Q: Which surface of the target does this binder cover?

A: The target is a Dabb family protein from Alicyclobacillus. The binder, a nanobody, covers a helix rich in acidic residues and the strand beside it. All structures and outcomes here are computed, so real binding may differ.

Q: Here are the sequences, numbered sequentially along each chain rather than by an antibody scheme.

Target: MVEHVVLFKFGPHTTDEQMQECIEKAATLQDEIPGIVDFVAGRDFSGRNQGFQVGLTVRFKDREALDHYIPHPKHQEFVQYTLDIGRQDIIVLDFEI

Starting binder: EVQLLESGGGEVQPGGSLRLSCAASGFTFSKYINSWYRQAPGKQREWVSTILSRGRTYYAESVKGRFTISRDNAKNTLYLQMSSLRAEDTAVYYCATLRFPDGDGSGRSTRYWGQGTLVTVKP

Folding the sequences together gives this model.
């Protein structure tokens, strides 16, 4: 299985409501894109985030599932949504588990 | 325990209308992501519509302008108003919910599915 970890940095005008909707839209990808085994997300509460306020993890059944996820039209719509609400940066980690 | 029960399916003529309902027990719809899916015989389940926890709605292209998703928080009920029905809309329709542990969209999301209700649009 593969763990796909993403941290989002949003700009100063992105609202808490928009960040909440970001998490919810990401969660719906479980029902639209095959090969997702598990999904976890949340807002940082620690303050040690270096400006990255939202995190999610997506567990894929294998590397092929991740490779098909990246170009998937529904994933691309989600990526565009994050840009539309003020995403300034992301960090991505992919590792086998 | 979370349970979802769909109702309102049946037979209808082309161009007709139906309203599907999904009653929830064991949780409150207003804190979760609610969706409708459908599955025609021999086909994969396909997404129809979603309403987010704060009420923003999304639709599959094939149903835009004909179907309306809504939620009555007081009745804890999800609806799908279907109009201008076509033969291609014939399917079992499923209510689905994505639930977060605290209802605030944080943590591990869990999917729940109803048993389905059949919609048949006559040729």
């Amino acid at each position: 299985m593969v763990e796909h970890v993403v941290l989002f940095k949003f700009g100063p005008h992105t609202t808490d409501e928009q960040m909440q909707e970001c998490i919810e839209k990401a969660a719906t990808l479980q029902d639209e894109i095959p090969g997702i085994v598990d999904f976890v997300a949340g807002r940082d509460f620690s303050g040690r985030n270096q400006g990255f306020q939202v995190g999610l993890t997506v567990r894929f059944k294998d590397r092929e599932a991740l490779d098909h996820y990246i170009p998937h039209p529904k994933h691309q719509e989600f990526v565009q949504y994050t840009l539309d609400i003020g995403r300034q940066d992301i960090i991505v980690l992919d590792f086998e588990i | 325990e979370v349970q979802l029960l769909e109702s309102g399916g049946g037979e209808v003529q082309p161009g007709g209308s139906l309203r599907l309902s999904c009653a929830a027990s064991g949780f409150t719809f207003s804190k979760y992501i609610n969706s409708w899916y459908r599955q025609a015989p021999g086909k994969q389940r396909e997404w129809v519509s979603t309403i987010l926890s704060r009420g923003r709605t999304y639709y599959a292209e094939s149903v835009k302008g004909r179907f309306t998703i809504s939620r009555d928080n007081a009745k804890n009920t999800l609806y799908l108003q279907m109009s201008s029905l076509r033969a291609e809309d014939t399917a079992v329709y499923y209510c689905a919910t994505l639930r977060f542990p605290d209802g605030d969209g944080s943590g591990r999301s869990t999917r729940y599915w109803g048993q389905g209700t059949l919609v048949t649009v006559k040729p």

Briefly, what does S106→A + G107→V in the binder's CDR3 do to binding?

A: It impairs predicted binding. S106 only grazes the target, while G107 makes a backbone-to-backbone hydrogen bond with target A41. Valine may crowd that pairing, but the variant has no reliable pose to show it.

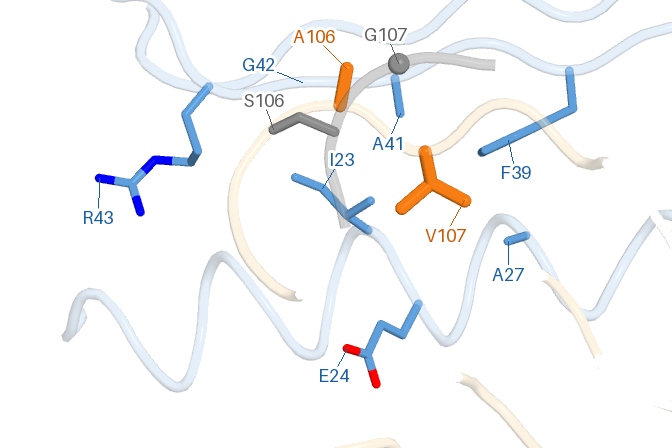
S106→A + G107→V overlaid on the earlier pose near target A41, with old side chains gray, new ones orange and target residues blue. The close-ups each come from a single predicted structure, whose polar contacts are dashed; the text counts only contacts that most of the models share.

Q: Is the S106→A + G107→A variant worse than the baseline, the best design so far?

A: Yes, it is predicted to be worse, again without a dependable pose. Even a methyl at 107 may be too much, though the mutations aren't separated.

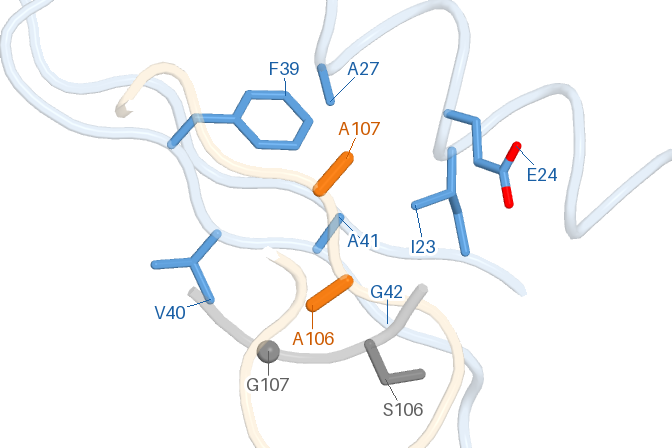
S106→A + G107→A overlaid on the earlier pose near target F39 and A41.

Q: Is binding impaired by S53→N + D104→I?

A: Yes, severely, in the prediction. In the baseline, S53 in CDR2 hydrogen-bonds to target E24, and the backbone of D104 in CDR3 to target Q20. The variant cannot be placed confidently, and either mutation could be responsible.

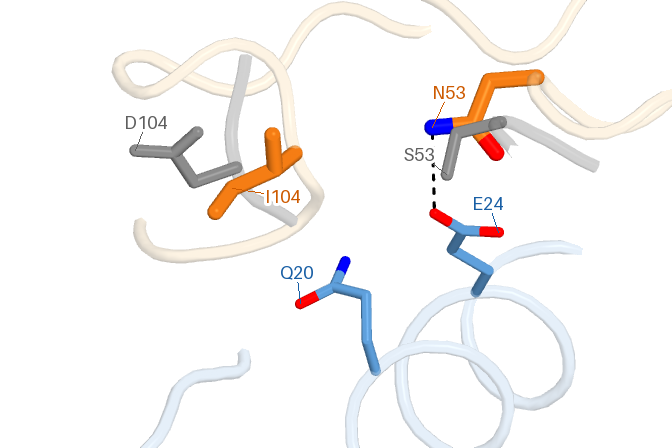
S53→N + D104→I with target Q20 and E24.

Q: Hypothetically, would I33→V + S53→T make binding worse or better?

A: Better, as modelled, and this becomes the baseline. V33 in CDR1 still rests against target E24. T53 keeps serine's hydrogen bonds to E24 and adds packing, plausibly through its extra methyl. Binder F100 shifts from target I23 and F39 to E24, and binder Y37 loses its hydrogen bond to target D31. A snugger fit around E24 may explain the pair's gain.

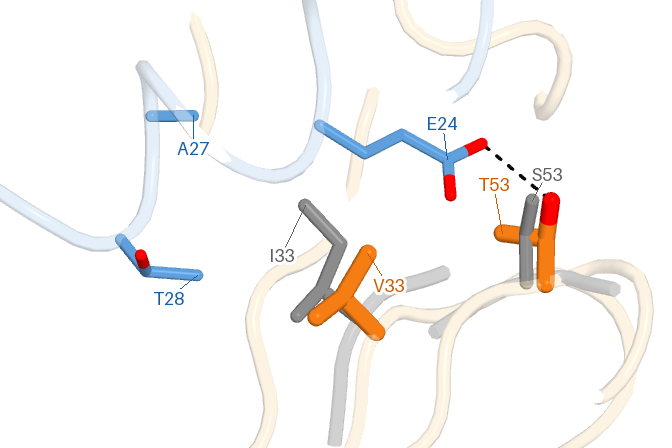
I33→V + S53→T with target E24, A27 and T28.

Q: Briefly, L52→F and binding?

A: Predicted binding falls sharply. L52 in CDR2 lies against target E21, and the variant has no trustworthy pose. The larger ring may not fit the interface as it stands.

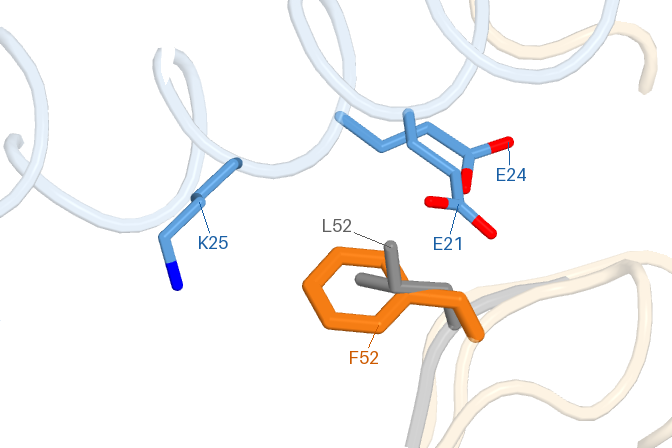
L52→F with target E21, E24 and K25.

Q: Is the S106→I variant worse than the baseline?

A: Yes, it is predicted to be far worse. Serine only brushes target A41, G42 and R43, so lost contacts explain little. A bulky side chain may disturb the loop, but the variant's placement is uncertain.

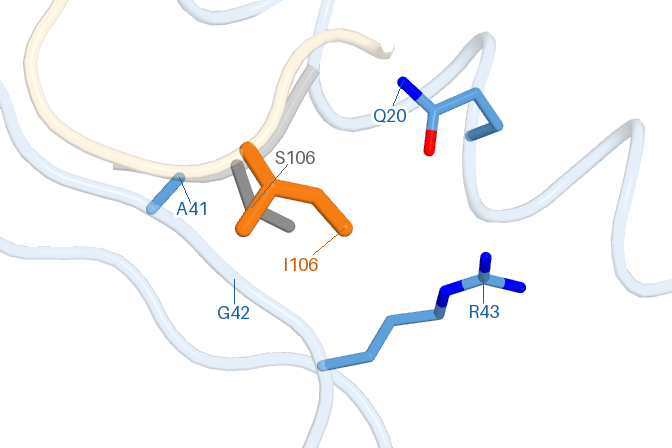
S106→I with target A41, G42 and R43.

Q: Is binding impaired by R54→S + R108→Y?

A: Yes, a large loss is expected, and no convincing pose emerges. In the baseline, R54 in CDR2 touches target E17, while R108 in CDR3 forms a salt bridge with target D38 and lies against V40. Losing that charge pair is a plausible cause, though not an isolated one.

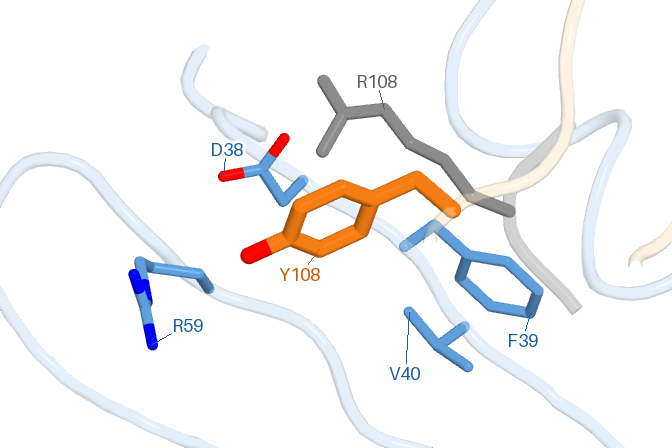
R108→Y with target D38 and V40.

Q: Would R54→N + S109→P make binding worse or better?

A: Better, by prediction, and both carry forward. Where arginine leaned on target E17, N54 hydrogen-bonds to E17 and E21 and packs against E21. P109 in CDR3 trades a hydrogen bond with target Q30 for packing against F39, and may stiffen the loop. Binder F100 regains target I23, and binder S106 bonds to the backbone of target R43. Neither mutation can take sole credit.

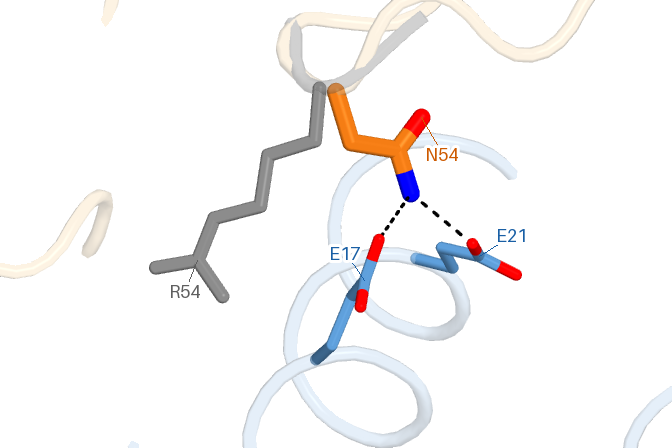
R54→N with target E17 and E21.

Q: Briefly, N54→H and binding?

A: Essentially no predicted effect, so the baseline stays. Histidine rests against target E17 without asparagine's hydrogen bonds, suggesting those bonds are dispensable.

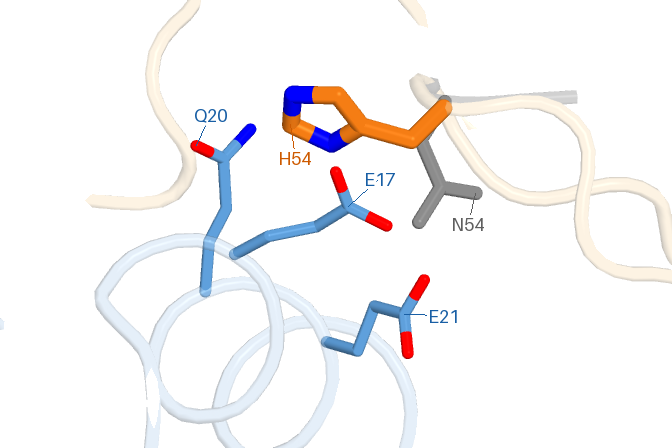
N54→H with target E17, Q20 and E21.

Q: Is the R56→S variant worse than the baseline?

A: No, it is computed to be about equivalent. This CDR2 position exchanges packing and a salt bridge with target E21 for a hydrogen bond, which apparently suffices. The baseline keeps R56.

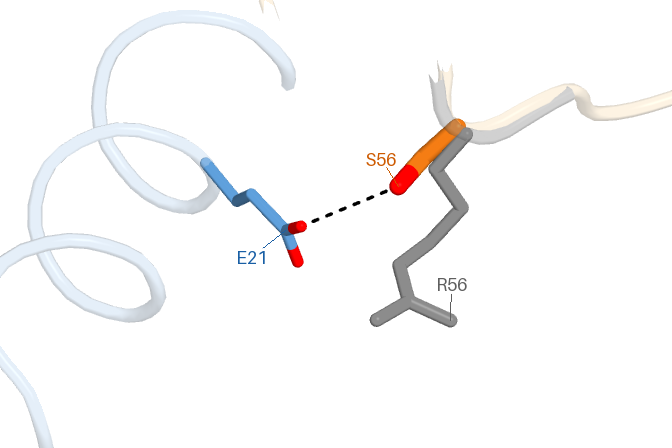
R56→S with target E21.

Q: Is binding impaired by S106→Y?

A: Yes, as modelled. Tyrosine packs against target I23, G42 and R43 but loses serine's hydrogen bond to the R43 backbone. This position seems to suit a small residue, even when a larger one touches more.

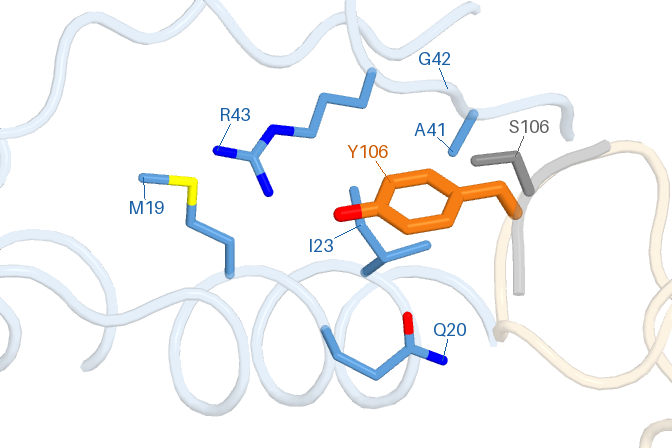
S106→Y with target I23, G42 and R43.

Q: Would Y58→L + R108→K make binding worse or better?

A: Much worse, in the prediction, with no reliable pose. Y58 in CDR2 only skims target E21 and K25. Lysine keeps the charge at 108, but may not reproduce the way arginine's broad, flat tip meets target D38. The lost tyrosine could also matter.

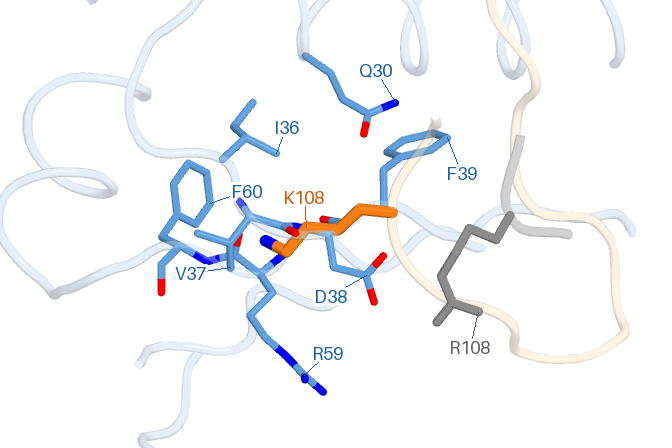
R108→K overlaid on the earlier pose near target D38 and F39.

Q: Briefly, L52→I + N54→H and binding?

A: The pair impairs predicted binding. I52 keeps leucine's contact with target E21 but loses K25. H54 touches target E17 and E21 without hydrogen bonds, and binder R111 loses its packing against target D31. Since N54→H alone is neutral, suspicion falls on isoleucine, which branches closer to the backbone.

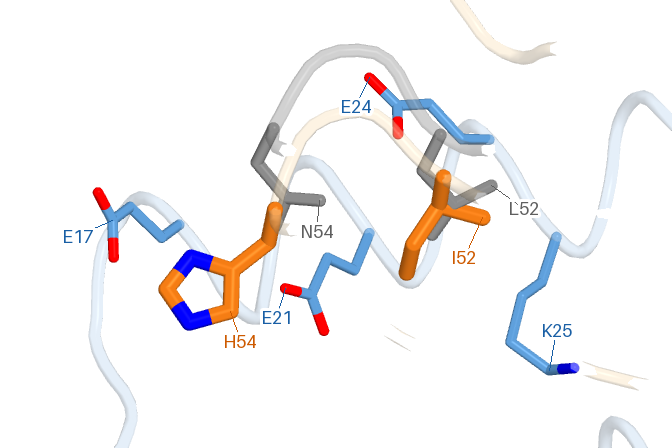
L52→I + N54→H with target E17, E21 and K25.

Q: Is the T53→I + N54→R variant worse than the baseline?

A: No, it is predicted to be comparable, and the baseline stands. I53 loses the side-chain hydrogen bond to target E24 but keeps the backbone bond and packing, while R54 merely rests on target E17. Binder S106 loses its bond to target R43. New contacts from binder L52 to target E24 and from binder D104 to target Q20 may compensate.

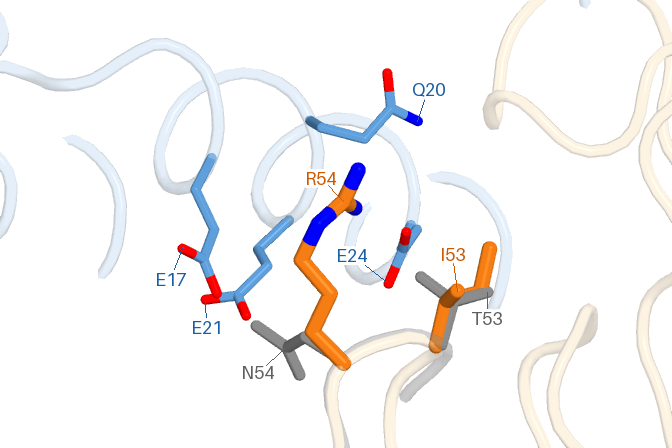
T53→I + N54→R with target E17, E21 and E24.

Q: Is binding impaired by L98→T + G107→W?

A: Yes, it is expected to suffer greatly. In the baseline's CDR3, L98 sits against target A27 and T28, and G107 pairs with target A41. Threonine may weaken the packing and tryptophan may obstruct the pairing, but the pose is too uncertain to tell.

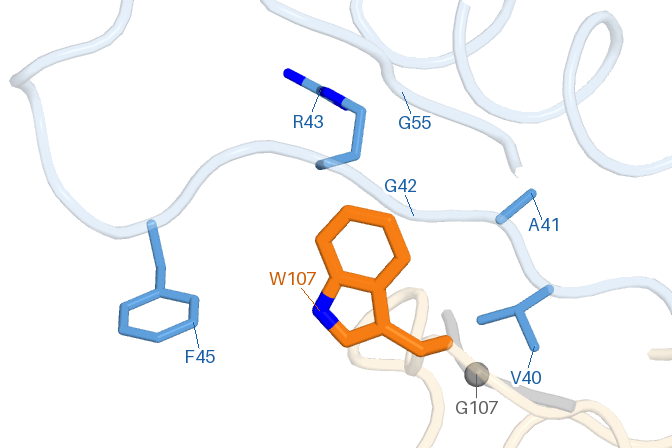
G107→W with target V40, A41 and G42.

Q: Would L52→F make the current baseline worse at binding or better?

A: Better, as predicted, and it is kept. Leucine touches target E21 and K25, whereas the ring spreads along the helix over E24, K25 and T28. Binder Y58 gains packing and a hydrogen bond with target E21, and binder Y37 bonds to target E32. Binder N54 loses its bond to target E17 and its packing against E21.

The same mutation fares badly on the earlier baseline, which lacks only R54→N + S109→P. Its benefit therefore seems to depend on one or both of those, though the contacts don't show how.

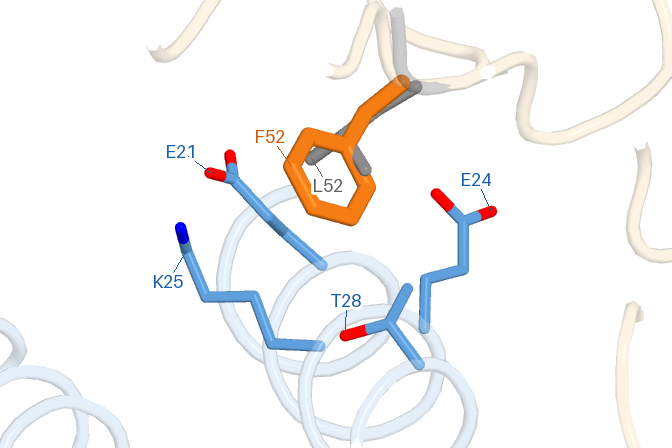
L52→F with target E21, E24, K25 and T28.

Q: Which design is best overall?

A: The one carrying I33→V + L52→F + S53→T + R54→N + S109→P, predicted to bind far better than the start, with a confidently modelled interface.

Final binder: EVQLLESGGGEVQPGGSLRLSCAASGFTFSKYVNSWYRQAPGKQREWVSTIFTNGRTYYAESVKGRFTISRDNAKNTLYLQMSSLRAEDTAVYYCATLRFPDGDGSGRPTRYWGQGTLVTVKP

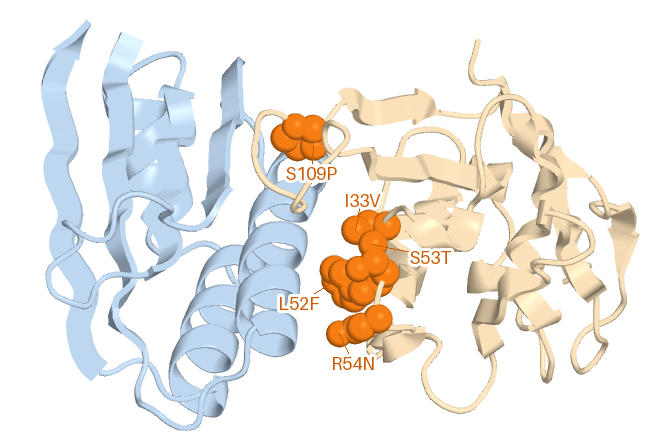
The final complex, with the target pale blue, the binder pale orange and the mutated side chains as orange spheres.

Q: What does this target want from a binder?

A: Along the helix, the predictions favor close packing around target E24, supplied by binder V33, F52, T53 and F100, with the ring at 52 helping only in a suitable background. Polar partners meet the other acidic residues: binder N54, R56 and Y58 at target E21, and binder R111 at target D31. Binder positions 53, 54 and 56 tolerate some variation.

Along the strand, they favor a small polar S106 near the backbone of target R43, G107 pairing with target A41, R108 bridging to target D38, and P109 against target F39. They argue against bulk at binder position 106 and, on evidence from paired mutations only, against isoleucine at 52, any side chain at 107, or replacing R108.